Interviewer: The target is a bacterial DUF559 domain-containing protein: MSTERPRALRKNPTEAERSLWKHLRLRQLEGEKLRRQQPLGRYVVDFVCLEKRLIVELDGGQHAEQVASDAERTAWLESQGFRVVRFWNHHVLNDIEAVKEAIRDALLRR

The starting nanobody, numbered sequentially along its chain, is: EVQLVESGGGVVQPGGSLRLSCVASRIPFSLYEYAWYRQTPGNQRDWLATITSGGAAGYADSVKGRFTVSRDNAKNTVYLQMNSLRPEDTALYYCRDNGLGYWGQGTLVTVSS

In silico complex, binder last:
């Protein structure tokens, strides 16, 4: 029996993940509840608003193999009724206001 | 209102090449990744290639080595270079913004002798 429910799938938060969470927590963005490190099927997503079915993923932007696997991951999550938006860590760390506005727009779009 | 417009489709012989363009407007282009898909009648859209906002590219096995995706953030444009085209590449080709989920209207590619 595993006592590490979602921990086996969870990663340590990156600086970008910590930075974005400061702006998403406590319903700060459009009054919506965002959760982090949420298990959904076989995946653990970086952030999700369950009510709006919006997933926000952060990306290091590095490897061709990850691009293909990210496409497969996104296809599965979308088949479950979620929208997936992915931001490069660089933009989170260097242009947080643009990232927040994009997430706000996604939350307001159904 | 976000708009994605594909162009560059046409009729080409097997073994030929085409370059598709997708121009995005009213979207913070550099923030998002973009993907190319294609669709034949009666089938779902098939993923072909993705280019991340950081410039990394990935490909479906069916097009790897033949297709190259690229982007020009100064022109808000995504490209798909298609080489060594085959009759089975005949399809309607779509560009997609993987942030907000907008699709273009598609550009038709026909590979026929």
């Amino acid at each position: 029996m595993s006592t590490e429910r979602p921990r086996a799938l969870r990663k340590n938060p990156t600086e970008a993940e910590r930075s974005l969470w400061k702006h998403l927590r406590l319903r700060q963005l459009e009054g919506e509840k965002l959760r982090r490190q949420q298990p959904l099927g076989r995946y653990v997503v970086d952030f999700v608003c369950l009510e709006k079915r919006l997933i926000v993923e952060l990306d290091g932007g590095q490897h061709a193999e990850q691009v293909a696997s990210d496409a497969e991951r996104t296809a599965w999550l979308e088949s479950q009724g979620f929208r997936v938006v992915r931001f490069w860590n660089h933009h989170v760390l260097n242009d947080i206001e643009a990232v927040k506005e994009a997430i706000r727009d996604a939350l307001l779009r159904r | 209102e976000v708009q994605l417009v594909e162009s560059g489709g046409g009729v080409v012989q097997p073994g030929g090449s085409l370059r598709l363009s997708c121009v995005a407007s009213r979207i913070p282009f550099s923030l998002y990744e973009y993907a190319w898909y294609r669709q034949t009648p009666g089938n779902q859209r098939d993923w072909l290639a993705t280019i991340t906002s950081g410039g990394a590219a990935g490909y479906a096995d069916s097009v790897k080595g033949r297709f190259t995706v690229s982007r020009d953030n100064a022109k808000n444009t995504v490209y798909l270079q298609m080489n060594s085209l085959r009759p089975e590449d005949t399809a309607l080709y779509y560009c997609r913004d993987n942030g907000l989920g907008y699709w273009g209207q598609g550009t038709l590619v026909t590979v026929s002798s």

Designer: Every structure and binding outcome here is a computed prediction, not a measurement.

Interviewer: Does G99→R undermine what the starting design already does well?

Designer: Yes, predicted binding falls sharply. This CDR3 glycine grazes target V84 and V85, and with arginine the model cannot place the nanobody reliably. A long, charged side chain may not fit against that strand. The starting design remains our template, the best so far.

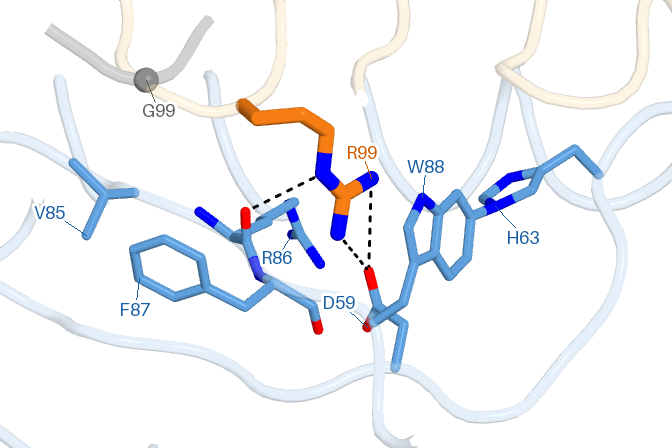
G99→R near target V85, R86 and F87, with the old side chain gray, the new one orange and target residues blue. Only one of the repeated predictions is pictured each time, with dashes for its possible hydrogen bonds; the text follows the consensus of the predictions, so the two can differ.

Interviewer: Would L100→N make a stronger or a weaker candidate?

Designer: Neither; predicted binding seems equivalent. The CDR3 leucine rests on target A106 and hydrogen-bonds through its backbone to target R109, while asparagine only brushes R109. Binder E33 also loses an unfavorable approach to target D59, which might compensate. The template stays.

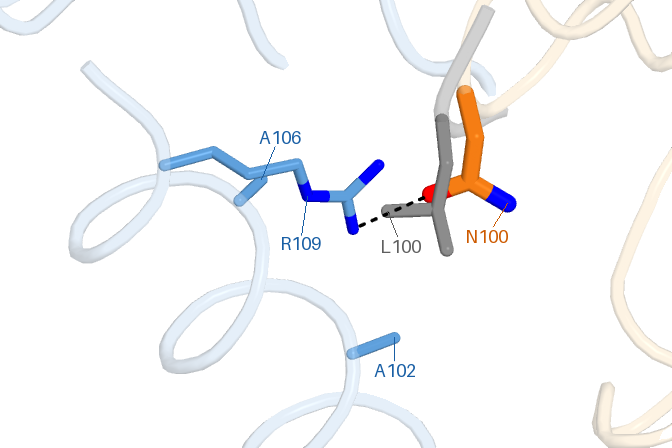
L100→N with target A102, A106 and R109.

Interviewer: Is G58→D predicted to strengthen or weaken binding?

Designer: To weaken it greatly, so it is dropped. The CDR2 glycine skims A64 and V67 on a target helix, and aspartate leaves no dependable pose. Putting a charge against those nonpolar side chains is probably costly.

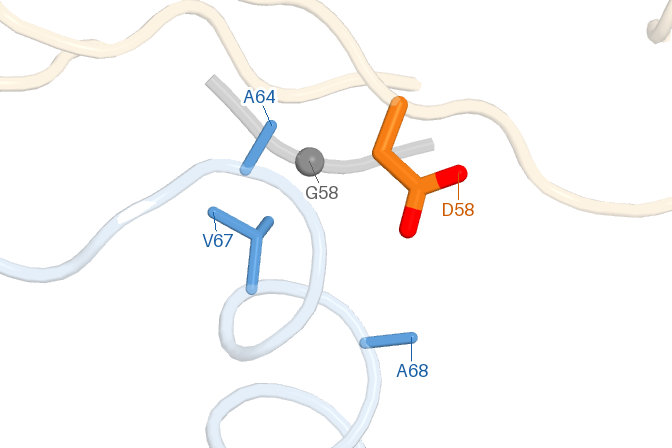
G58→D with target A64, V67 and A68.

Interviewer: Say what R96→I does to the interaction.

Designer: It loosens the modelled interaction. The CDR3 arginine forms a salt bridge with target E78, whereas isoleucine, shorter and uncharged, finds no lasting contact. Losing that charge pair is the likely cost, and arginine stays.

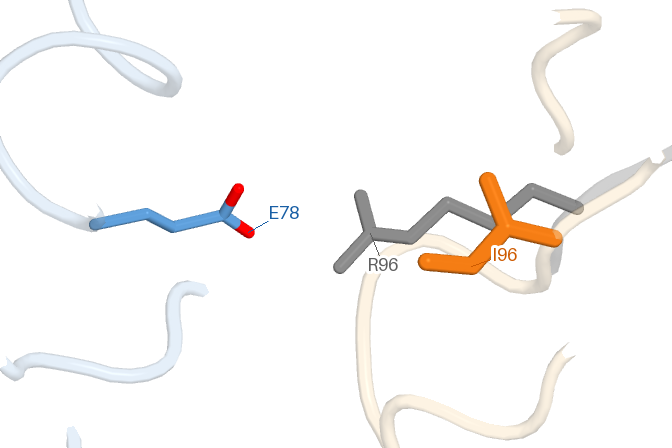
R96→I with target E78.

Interviewer: True or false: A57→F changes binding very little.

Designer: False; predicted binding deteriorates. In CDR2, alanine and phenylalanine both make only glancing contact with target A64 and V67. The ring gains nothing, though the contacts don't explain the decline. The template is unchanged.

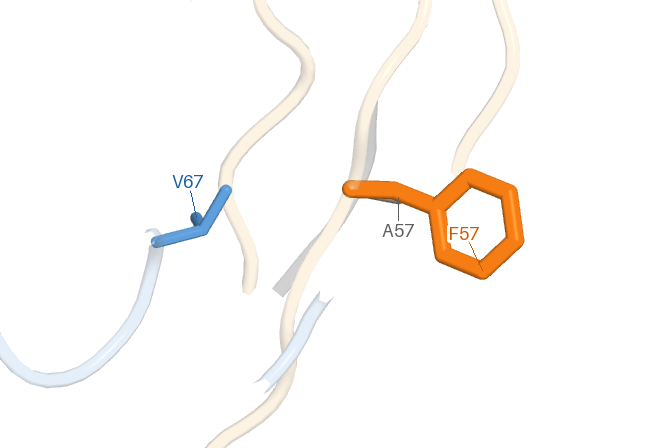
A57→F with target V67.

Interviewer: Does G54→N undermine the template?

Designer: Yes, severely, in the prediction. The CDR2 glycine grazes target W88, while asparagine grazes target Q62. Binder S53 settles onto W88, but binder E33 loses its salt bridge to target R86, and binder Y32 and L100 leave target V85 and A106, respectively. Such scattered losses suggest that the whole nanobody shifts. Glycine stays.

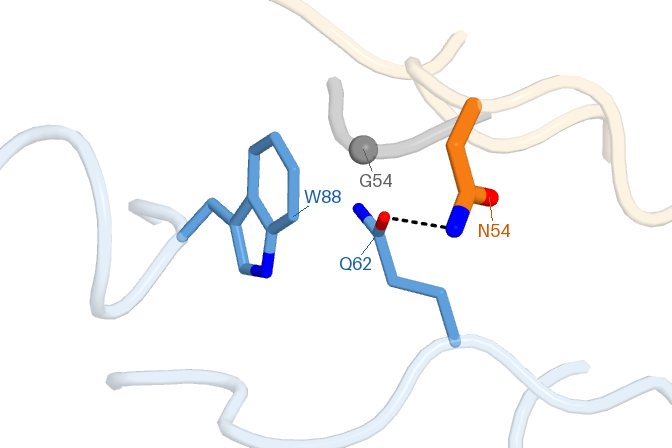
G54→N with target Q62 and W88.

Interviewer: Would A57→H/G99→A be a stronger or a weaker candidate?

Designer: Weaker, the model suggests. Histidine, like the alanine before it, only brushes target A64 and V67. The new A99 presses against target V85, but binder Y32 loses its hold there, so one contact replaces another. Neither swap can be blamed individually, and neither is kept.

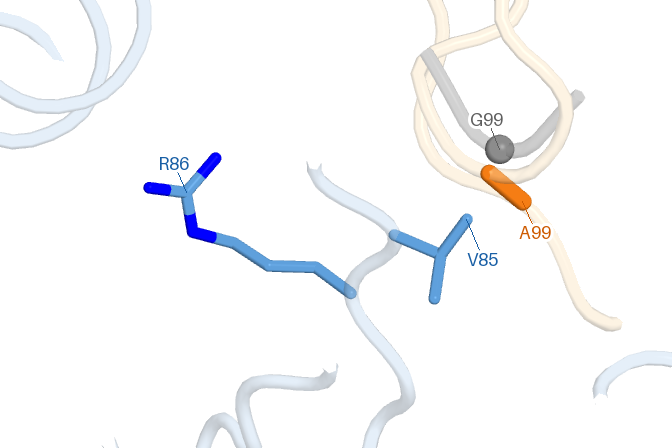
G99→A with target V85 and R86.

Interviewer: Is Y32→F/G99→V predicted to strengthen or weaken binding?

Designer: To weaken it drastically, with no trustworthy pose. In the template, CDR1's Y32 lies against target V85, F87 and A102. Phenylalanine removes its hydroxyl, while valine adds branched bulk at 99. Every variant replacing G99 has fared worse, hinting at tight space, but this pair cannot separate the causes. Both are discarded.

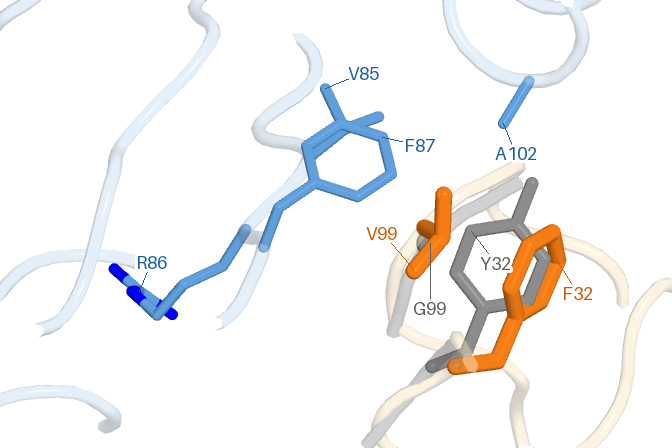
Y32→F/G99→V with target V85, R86, F87 and A102.

Interviewer: Say what L31→V does to the interaction.

Designer: It loosens the predicted interaction considerably. The CDR1 leucine spans target H91 and A98, but valine reaches only H91. Binder Y32 also slips off target V85, and binder Y102 loses its hydrogen bond to target R109. The shorter side chain may seat the loop less well, so leucine stays.

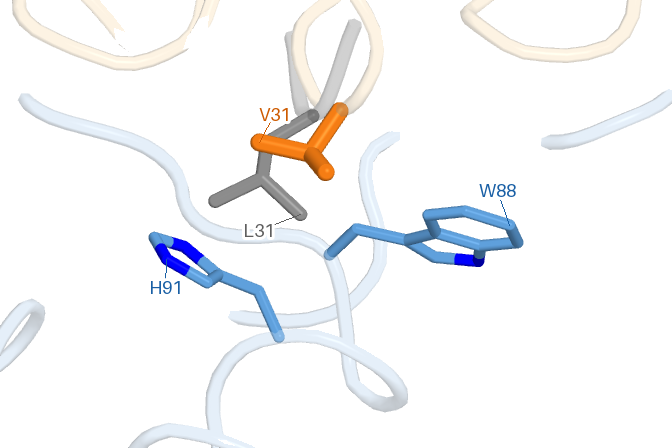
L31→V with target W88 and H91, the old binder overlaid on the new pose.

Interviewer: True or false: E33→Y changes binding very little.

Designer: False; predicted binding improves. The CDR1 glutamate pairs with target R86 but sits near the like charge of target D59. Tyrosine hydrogen-bonds to D59 and lies against D59, R86 and F87. Replacing repulsion with a hydrogen bond and a broad ring plausibly outweighs the lost salt bridge.

Elsewhere, binder L31 trades target A98 for F87, binder L100 gains target D105, and binder Y102 loses its hydrogen bond to target R109. This becomes the template.

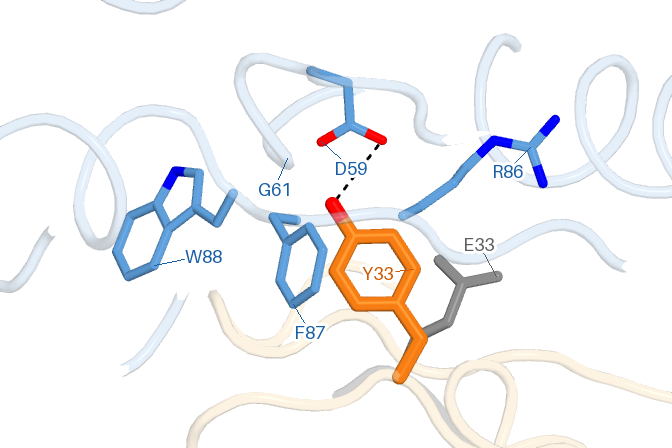
E33→Y with target D59, R86 and F87.

Interviewer: Does L31→P/T52→R undermine the new template?

Designer: Yes, predicted binding drops steeply and no reliable pose emerges. L31 lies against target F87 and H91, while CDR2's T52 skims target G61 and V67. Proline could distort CDR1, or arginine could crowd the interface; the pair doesn't tell us which. Neither goes forward.

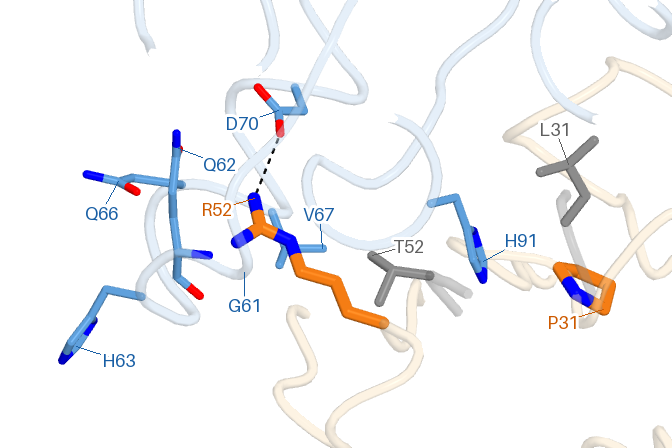
L31→P/T52→R with target G61, V67 and H91.

Interviewer: Would S53→A/A56→V be a stronger or a weaker candidate?

Designer: Stronger, by the prediction. In CDR2, serine only brushes target W88 and H91, whereas alanine sits firmly on W88. At 56, alanine's contact with target Q62 gives way to valine's light touches on Q62, H63, A64 and V67. Extra nonpolar character may suit this patch, though neither swap earns the credit alone. Both join Y33 in the template.

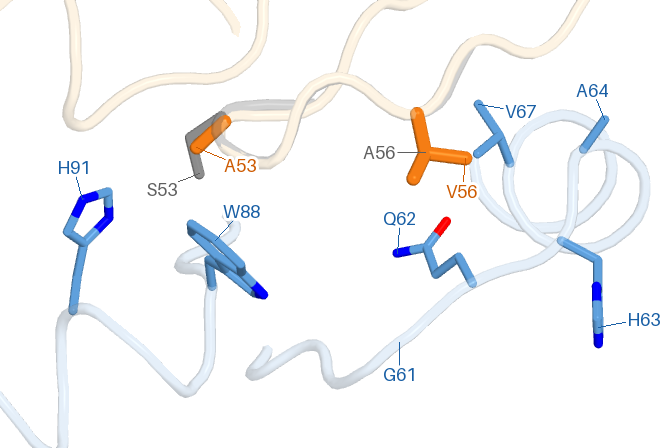
S53→A/A56→V with target Q62, H63, A64, V67 and W88.

Interviewer: Is A57→Y predicted to strengthen or weaken binding?

Designer: To weaken it greatly. Tyrosine merely grazes target A64 and V67, as alanine does, and binder Y32 even regains target V85, so the contacts don't explain the drop. With the phenylalanine and histidine variants, it suggests that rings suit position 57 poorly. Alanine stays.

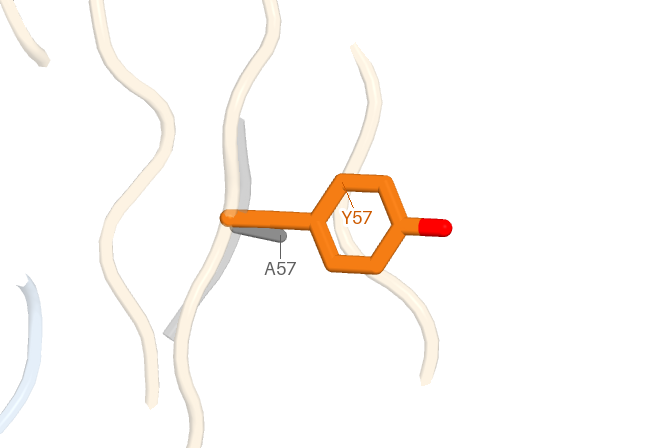
A57→Y, with no target residue close enough to be drawn.

Interviewer: Say what L31→I/L100→M does to the interaction.

Designer: Nothing notable; the modelled interaction holds. Isoleucine keeps leucine's contacts with target F87 and H91 and adds A98. Methionine keeps target D105, A106 and the backbone hydrogen bond to R109, and also leans on R109. These similarly sized nonpolar residues seem to do much the same job, so the template keeps both leucines.

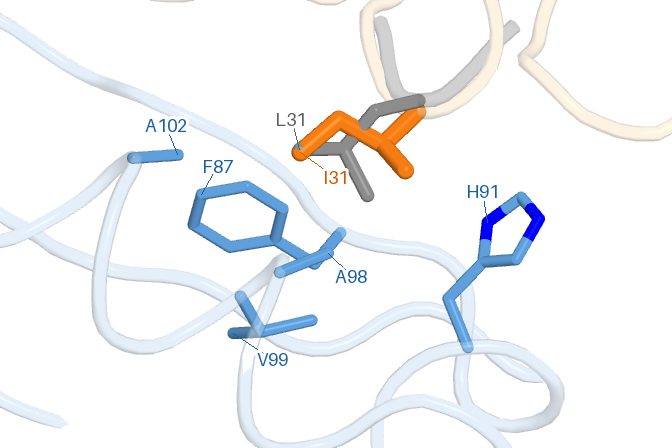
L31→I with target F87, H91 and A98.

Interviewer: True or false: G54→F changes binding very little.

Designer: True, as predicted. Where glycine grazes target W88, phenylalanine covers D59, G61, Q62 and W88. Binder V56 gains target H63, but binder A53 loses W88, which may offset the gains. Since this ring is tolerated, size alone is unlikely to explain asparagine's result on the earlier template. The swap is not adopted.

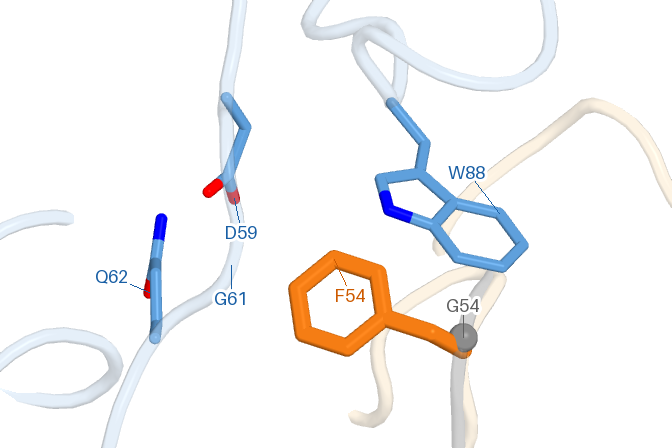
G54→F with target D59, G61, Q62 and W88.

Interviewer: Does N98→M undermine what the template does well?

Designer: No, it builds on it, with better predicted binding. The CDR3 asparagine lightly touches target V84, V85 and R86. Methionine keeps those touches and just reaches target T74, while binder V56 settles against target A64. A flexible, nonpolar side chain may suit this spot better than an amide, but such small contact changes explain the gain only partly. The swap is kept.

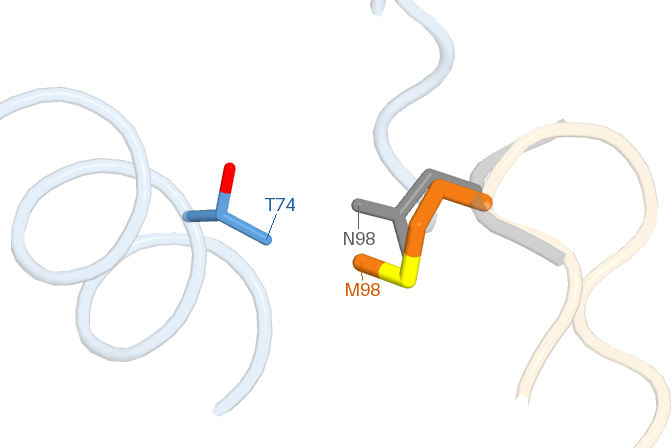
N98→M with target T74.

Interviewer: Which design comes out best overall?

Designer: The one carrying E33→Y/S53→A/A56→V/N98→M. It is predicted to bind far better than the starting nanobody, with a confidently modelled interface.

Its sequence is: EVQLVESGGGVVQPGGSLRLSCVASRIPFSLYYYAWYRQTPGNQRDWLATITAGGVAGYADSVKGRFTVSRDNAKNTVYLQMNSLRPEDTALYYCRDMGLGYWGQGTLVTVSS

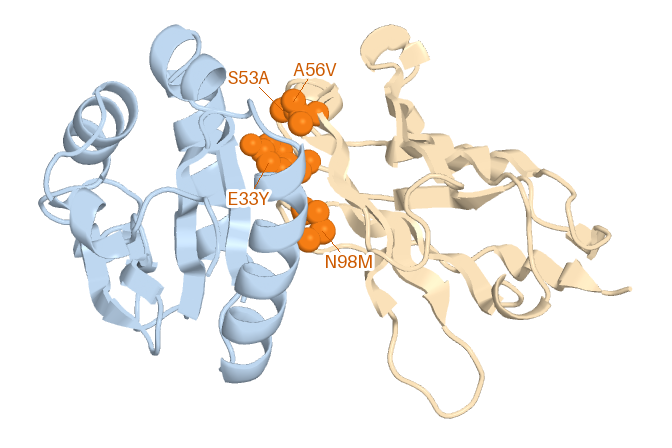
The whole final complex, with the target pale blue, the binder pale orange and side chains that differ from the start as orange spheres.

Interviewer: What does this target want from a binder?

Designer: The predictions favor nonpolar contact supported by a few well-matched polar pairs. In CDR1, that means a leucine-sized side chain at 31 against target F87, H91 and A98, and Y32 against target F87 and A102. At 33, they prefer tyrosine, which hydrogen-bonds to target D59 and rests on R86.

In CDR2, they favor the modest nonpolar pair A53 and V56, meeting target W88 and A64. Binder T50 covers target V67, and framework W47 covers target A68 and A71.

In CDR3, they favor arginine at 96 for target E78 and methionine at 98. Binder L100 and Y102 meet the target's D105, A106 and R109 patch, although position 100 tolerates some change.

They argue against an acid at 33 or 58, valine at 31, asparagine at 54, rings at 57 and removing the charge at 96. Glycine looks safest at 99, though only arginine is tested there alone. Extra contacts do not by themselves improve predicted binding, so each swap has to be judged along with what the rest of the interface loses.